Side-chain swaps in a nanobody against a MarR family regulator

The target is a MarR family transcriptional regulator from Hyphomicrobiales: MQEATHESRPVTETAAGPDSHEEKWPLLERPGFLARRLHQIHVSLFSERCAEFRITPLQYSLLSALSELEEADQTRLARAVALDRTTTTGALKRLEIRGLLRRVTSDRDRRSQACRMTPEGEILLRAMEASVRAAHEATVESLSSTEQATLIALLKRAVAAHEDRLASGMPSA

The starting nanobody, numbered sequentially like the target: QVQLVESGGGLVQPGRSLRLSCAASGYDLSGVYMAWYRQAPGKQRELVASITSDGSANYADSVKGRFTISRDNGKNTVYLQMNSLKPEDTAVYYCNVFASEYWGQGTQVTVSS

Backbone model:
């Protein structure tokens, strides 16, 4: 089932009313829907916990990826954070304007420049660490520690089975 | 209009202490990631310390153990306590909303015998 829109419908409504013919596979039983809903909840908690840093979850992911890669162009960064190039380019521009990363070129004639993190970017990433961890913990706080470990393991396994699709940039829905 | 105003600088002998203050008007610092920078003559501006809204601090290696950044949200103010001052600490000190365009005008600290 493909995700048709960014504006999800309220999840409180089932496919049918109390007295009507009911669908056998409700939204709340679908892994794709649950994953989207959990992600939306996480984004909300991230925004609350990390508000002072003025960094979105995407921008944080890009800084984290850049910290690990040390130097990477926009295409490599977009792949690393599993997002499209247009979205990634906009986020990188905002991070550059704030002085958190800088562009570098080995040949100044290339269309695609590499990025490196600035000292300020490294410091921000470290300063956010506790708040980002808290946002992730809050996202799954209703689960026991054993249940959280199981969730992570199952998500990793499900994602790993489709890494070819993600690496090639093909839609997976 | 946002204004950050540093104060507390001055001329002091090596080994002495100073406390810098950064007060904001037109802007609430209580939920804001704040930093102190310094710039010595002929040098680039460098980060000295930063503090999160909940009080977690980071320090440059050159000042670690001697300087303490703190905040008083009731006074809308961020502080830099500078102990065991050295001639190398001579600079103009600026406060800044971290990674933003909002800077104070600076306060001079001179450490000399």
């Amino acid at each position: 089932m493909q995700e048709a829109t960014h504006e999800s419908r309220p999840v409180t409504e089932t496919a049918a009313g109390p007295d009507s013919h009911e669908e056998k596979w409700p939204l709340l039983e679908r892994p794709g829907f649950l994953a989207r809903r959990l992600h939306q909840i996480h984004v909300s908690l991230f925004s609350e916990r990390c508000a002072e840093f003025r960094i979105t979850p995407l921008q944080y992911s890009l800084l984290s990826a850049l910290s690990e890669l040390e130097e990477a162009d926009q295409t490599r960064l977009a792949r690393a954070v599993a997002l499209d190039r247009t979205t990634t380019t906009g986020a990188l521009k905002r991070l550059e304007i704030r002085g958190l990363l800088r562009r570098v070129t080995s040949d100044r004639d290339r269309r695609s420049q590499a990025c490196r993190m600035t000292p300020e970017g490294e410091i921000l990433l470290r300063a956010m660490e506790a708040s980002v961890r808290a946002a992730h913990e809050a996202t799954v706080e209703s689960l026991s520690s054993t249940e959280q470990a199981t969730l992570i393991a199952l998500l990793k396994r499900a994602v790993a089975a489709h890494e070819d699709r993600l690496a090639s940039g093909m839609p997976s829905a | 209009q946002v204004q950050l105003v540093e104060s507390g600088g001055g001329l002091v002998q090596p080994g002495r202490s100073l406390r810098l203050s950064c007060a904001a008007s037109g802007y609430d610092l209580s939920g804001v990631y704040m930093a102190w920078y310094r710039q010595a003559p002929g040098k680039q501006r460098e980060l000295v310390a930063s503090i999160t809204s909940d009080g977690s601090a980071n320090y440059a290696d050159s000042v670690k153990g001697r300087f303490t950044i703190s905040r008083d949200n009731g006074k809308n103010t961020v502080y830099l306590q500078m102990n065991s001052l050295k001639p190398e600490d001579t600079a103009v000190y600026y406060c800044n909303v971290f990674a933003s365009e909002y800077w104070g005008q600076g306060t001079q600290v001179t450490v000399s015998s």

All structures and binding changes here are computed, and none is confirmed by measurement.

Round 1. Does F98→P impair binding of this nanobody to the target? Prediction: yes, severely. In CDR3, binder F98 packs against target E120, I123 and L124, while its backbone hydrogen-bonds to target R54. With proline, no reliable pose emerges. Proline offers much less nonpolar surface and constrains the backbone, so both kinds of contact may suffer.

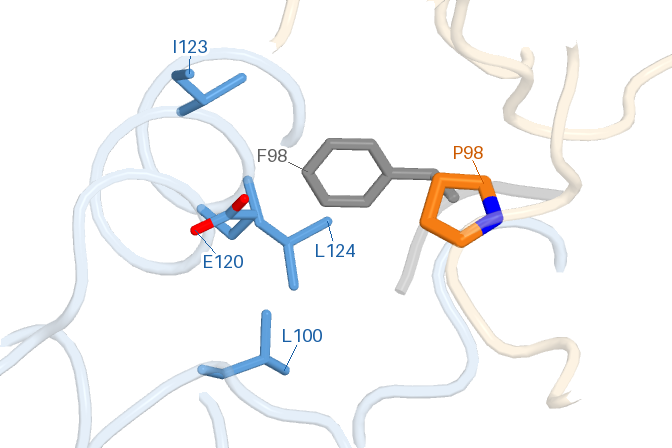
F98→P laid onto the earlier design's pose near target L100, E120, I123 and L124, with the old side chain gray, the new one orange and target residues blue. Here and below, any dashes link polar atoms that lie close in one sampled model; a bond that most other predictions lack is treated as absent in the text.

Round 2. Could S100→G give the binder a tighter hold on the target? Prediction: no, a far looser hold. Binder S100, also in CDR3, only grazes target R54, yet the glycine variant cannot be placed with confidence. So little contact does not explain the loss; glycine may make the loop too flexible.

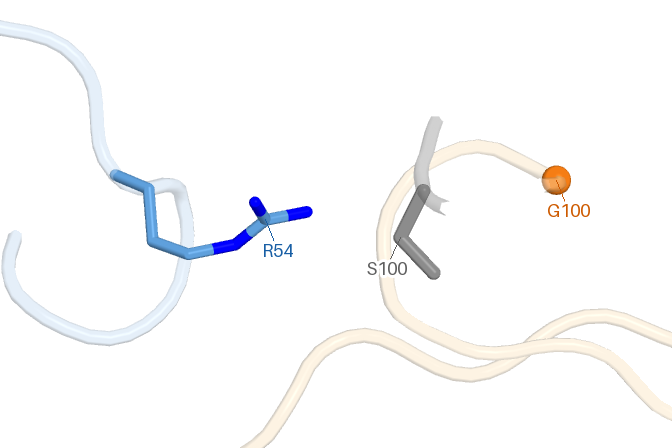
S100→G laid onto the earlier design's pose, with target R54.

Round 3. How does the T52→R variant compare with the parent sequence in affinity? Prediction: it falls short. Binder T52 in CDR2 rests on target F53. Arginine keeps that contact, packs and forms a salt bridge with target E52, and hydrogen-bonds to target S131 and the backbone of A127. These additions do not account for the decline, though ordering and desolvating a long, charged side chain may cost more than they repay.

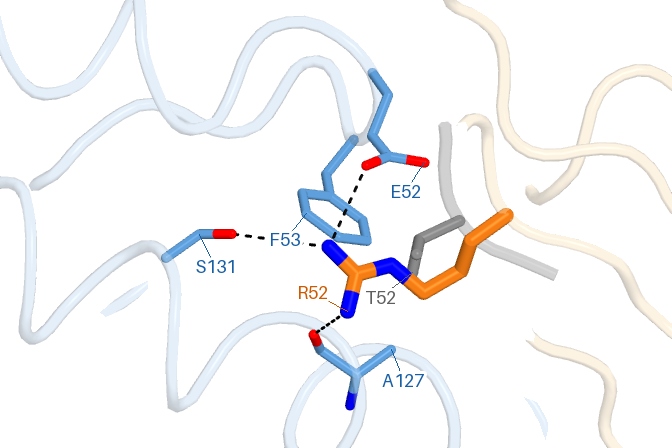
T52→R with target E52, F53, A127 and S131.

Round 4. Judge the F98→E variant: does binding to the target drop? Prediction: yes, it drops sharply. The ring that lies on target I123 and L124 gives way to a carboxylate, and the model finds no convincing complex. A charge probably suits these nonpolar residues poorly, and target E120 could repel it.

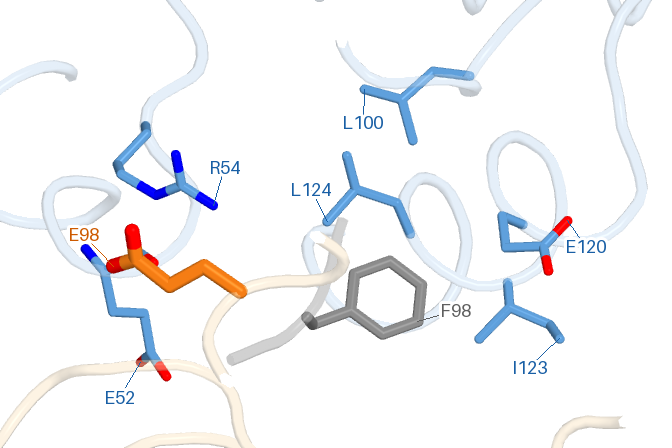
F98→E laid onto the earlier design's pose, with target R54, E120, I123 and L124.

Round 5. Does S100→D weaken binding? Prediction: yes, greatly. Aspartate might seem a natural partner for target R54, which the serine brushes, but no dependable pose results. Since glycine fares just as badly, serine may support the shape of CDR3 in a way its target contacts do not reveal.

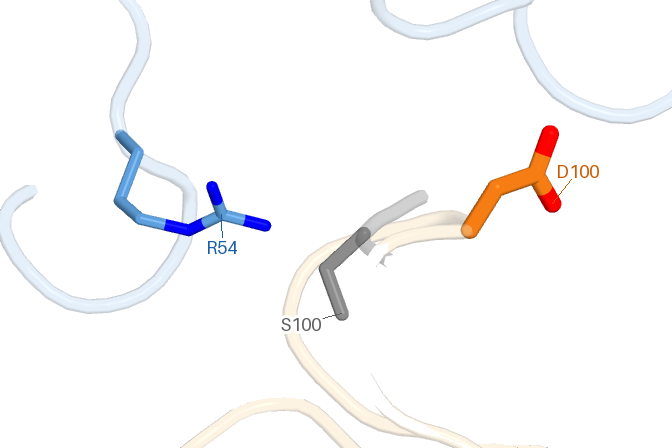
S100→D laid onto the earlier design's pose, with target R54.

Round 6. Could Y33→F tighten the binder's hold? Prediction: yes, a tighter hold. At this CDR1 position, both rings pack on target F53, L124 and A127, although binder A99 loses its packing on target L100 in the variant. The tyrosine hydroxyl has no hydrogen-bond partner on the target, so removing it plausibly spares the cost of burying a polar group in a nonpolar patch. F33 joins the parent sequence.

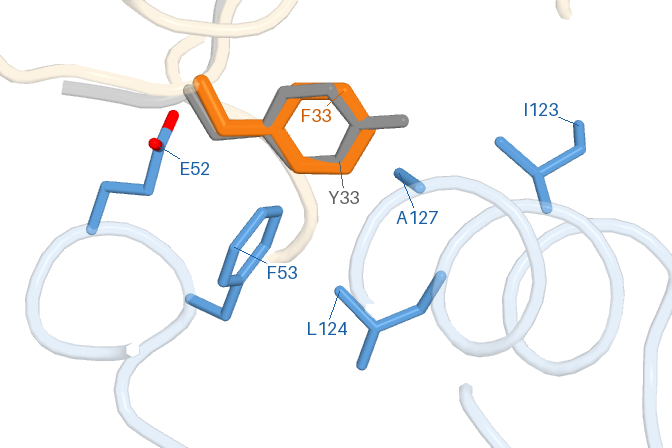
Y33→F with target F53, L124 and A127.

Round 7. Where does the N58→F variant stand against the parent sequence in affinity? Prediction: it outperforms the parent. Binder N58 in CDR2 hardly reaches target R126, whereas phenylalanine lies against I123, R126 and A127 on a target helix. The broad ring probably covers nonpolar surface, including the arginine's hydrocarbon stem, that asparagine leaves unused. Binder A99 also shows packing on target R98. F58 is carried forward.

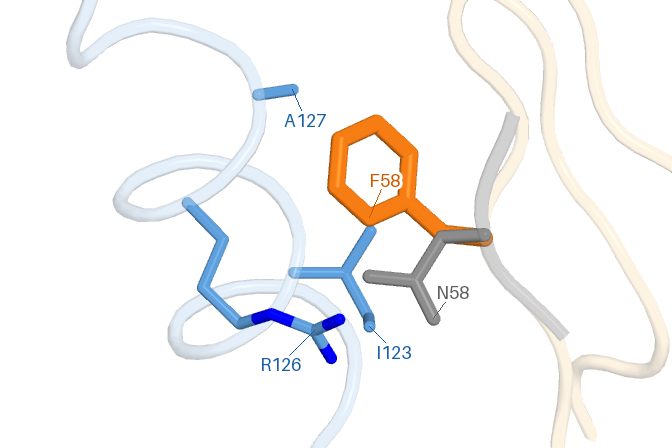
N58→F with target I123, R126 and A127.

Round 8. Consider S53→R: does binding drop? Prediction: yes, it drops. Binder S53 in CDR2 hydrogen-bonds to target E52 through both backbone and side chain. Arginine retains the backbone bond, adds packing and a salt bridge with E52, and bonds to the backbone of target R49; binder F33 now touches E52 as well. The richer contacts leave the decline unexplained. In this sequence, they may not offset losing serine's compact hydrogen bond.

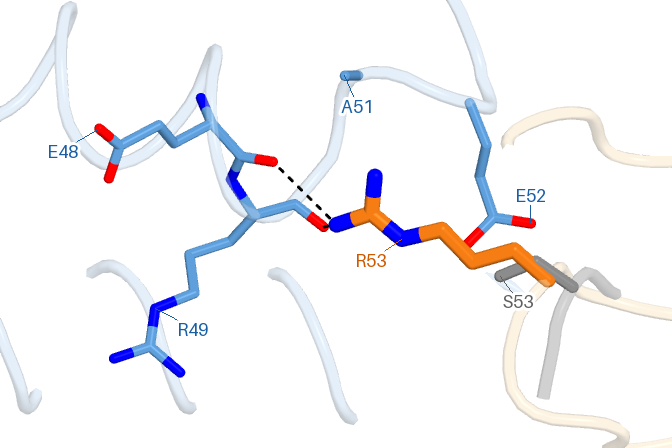
S53→R with target E48, R49 and E52.

Round 9. Does F33→Y/T52→G/S53→T impair binding? Prediction: yes, severely. In the parent sequence, these positions cover target F53, L124 and A127 and hydrogen-bond to target E52; the variant has no trustworthy pose. It restores the hydroxyl at 33, removes the side chain at 52 and adds a branch at 53. Tyrosine is compatible with a pose in the starting design, but the blame cannot be assigned to any one swap.

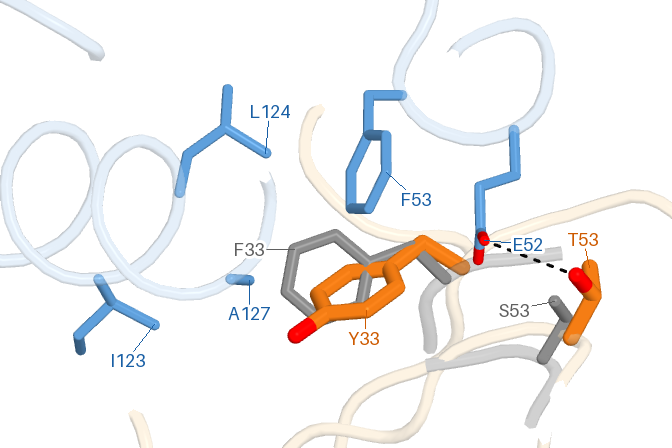
F33→Y and S53→T from this variant, with target E52, F53, L124 and A127.

Round 10. Could A99→D give a firmer hold on the target? Prediction: no, a much looser one. Binder A99 in CDR3 makes backbone hydrogen bonds to target R54 and R98, and in this parent's model it nestles against target R98 and L100. Despite the two nearby arginines, aspartate yields no credible pose. The spot may be too cramped for a larger, charged group.

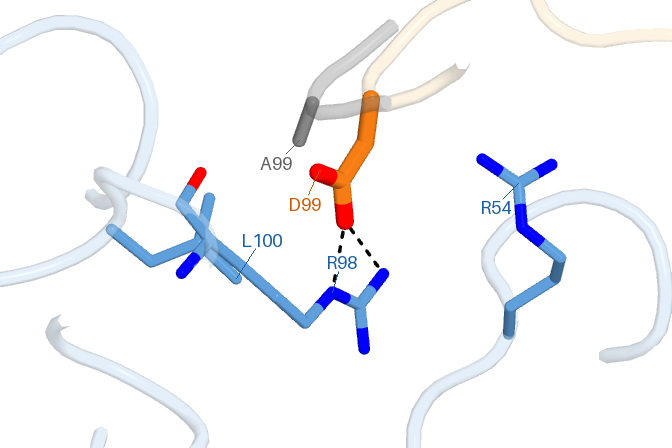
A99→D with target R54, R98 and L100.

Round 11. How does the affinity of F33→T compare with that of the parent sequence? Prediction: it falls far short. Binder F33 spans target F53, L124 and A127, and with threonine the binder has no well-defined placement. A short, partly polar side chain probably cannot fill the space that either aromatic ring occupies.

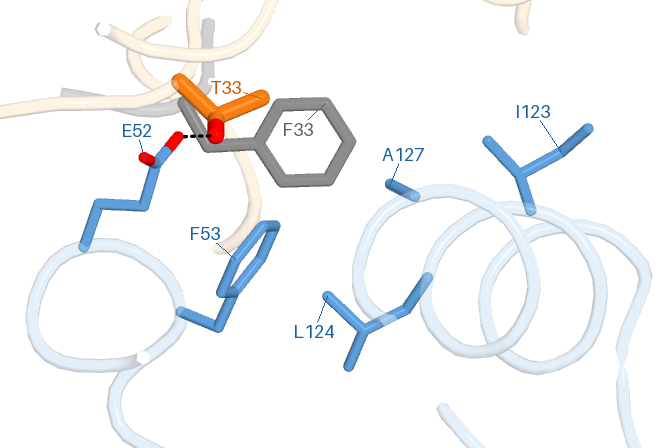
F33→T with target F53, L124 and A127.

Round 12. Judge F98→K: does binding fall? Prediction: yes, steeply. Lysine could in principle pair with target E120, but it replaces the ring packed on E120, I123 and L124, and no confident complex forms. With proline and both charges faring so poorly, the likely requirement here is nonpolar bulk.

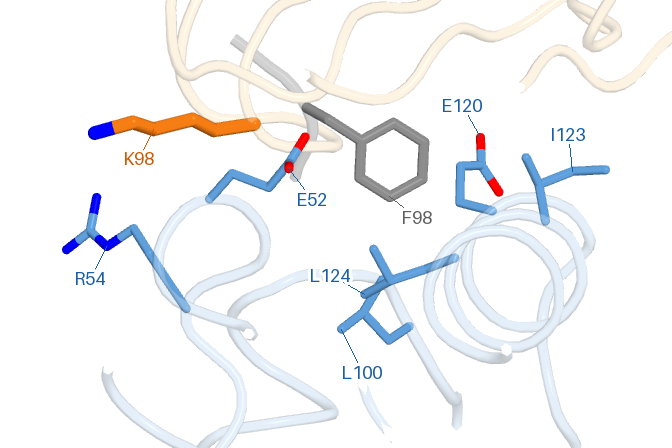
F98→K with target R54, E120, I123 and L124.

Round 13. Does S53→R/Y59→F/A99→G impair binding? Prediction: no, it improves binding. Binder R53 engages target E52 as in round 8 and bonds to the backbones of both target E48 and R49. In CDR2, binder Y59 has no lasting target contact, while F59 hydrogen-bonds through its backbone to target R126. Binder G99 gives up alanine's bonds and packing, only skimming target R54 and R98. Elsewhere, binder F33 gains contact with target E52 and binder L47 with target E120, while binder F58 and F98 both lose target I123.

These shifts suggest a small reseating of the binder. Because S53→R alone is unfavorable, the gain appears to need at least one of the other swaps, but neither is tested separately. All three enter the parent sequence.

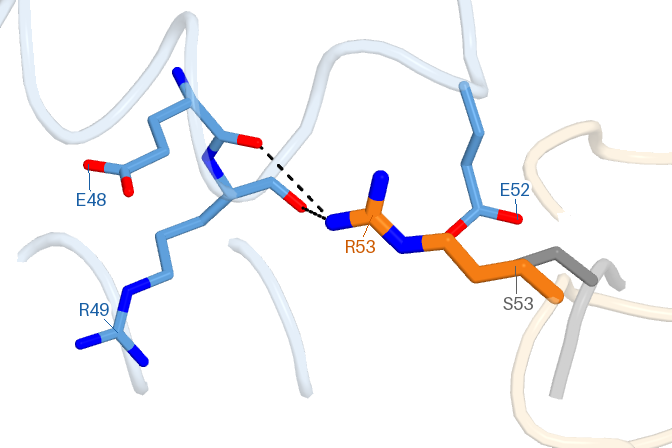
S53→R from this variant, with target E48, R49 and E52.

Round 14. Could F33→M strengthen the binder's hold? Prediction: no, a looser hold. Phenylalanine packs on target E52, F53, L124 and A127, while methionine keeps only E52 and F53. Being long and nonpolar may let it preserve a pose where threonine does not, but it seems to lack the breadth to cover both helical segments.

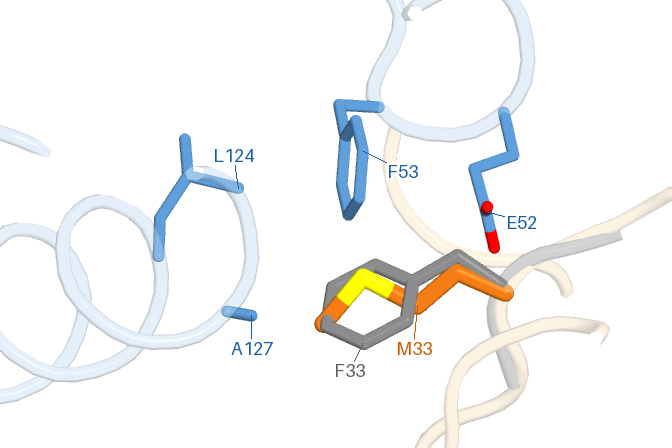
F33→M with target E52, F53, L124 and A127.

Round 15. How does F58→M measure up to the parent sequence in affinity? Prediction: it falls short. Both side chains pack on target R126 and A127, so the contacts alone do not explain the difference. A flat, rigid ring may fit this surface more closely and lose less freedom on binding than a flexible methionine.

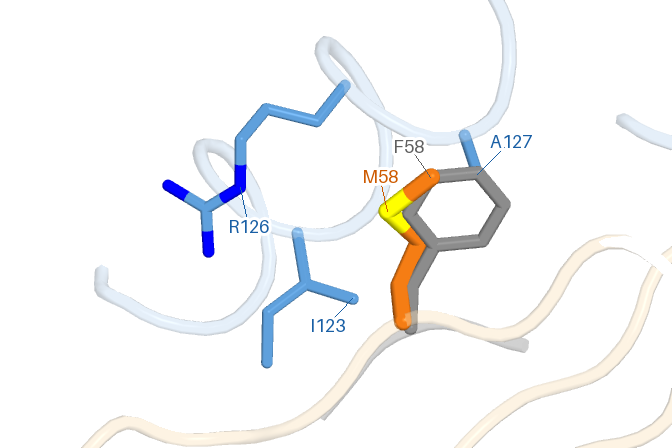
F58→M with target I123, R126 and A127.

The best design comes from round 13 and carries Y33→F/S53→R/N58→F/Y59→F/A99→G. It has a confidently modelled interface and is predicted to bind far better than the starting nanobody.

Its sequence is: QVQLVESGGGLVQPGRSLRLSCAASGYDLSGVFMAWYRQAPGKQRELVASITRDGSAFFADSVKGRFTISRDNGKNTVYLQMNSLKPEDTAVYYCNVFGSEYWGQGTQVTVSS

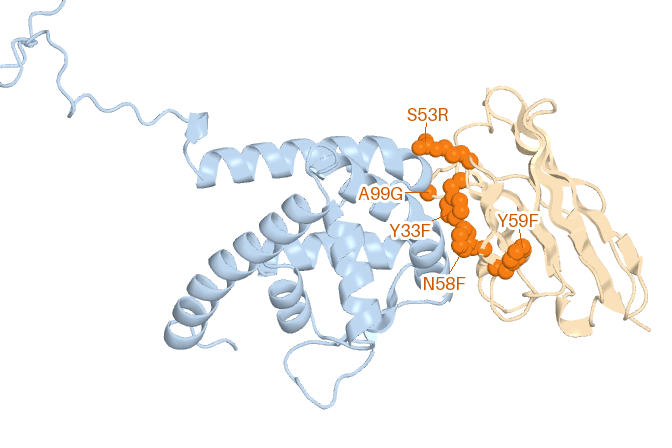
The final complex, with the target pale blue, the binder pale orange and side chains that differ from the start as orange spheres.

The predictions favor three binder phenylalanines on the target's helical surface: F33 across target E52, F53, L124 and A127, F58 on R126 and A127, and F98 on E120 and L124. Binder T52 suits target F53 better than arginine does. The framework also contributes, with binder L47 on target E120 and I123 and binder Y37 hydrogen-bonded to E120.

Polar contacts complete the modelled interface. Binder Y27 and the F98 backbone bond to target R54, and the binder's F59 backbone bonds to target R126. Binder R53 pairs with target E52, but is favored only in the combination with F59 and G99. In CDR3, the predictions support a small residue at 99 and serine at 100.

They argue against shrinking or adding a hydroxyl to the ring at binder position 33, methionine at 58, proline or charge at 98, aspartate at 99 or 100, and glycine at 100. On this target, an opposite charge nearby or a greater number of contacts is not enough to improve predicted binding.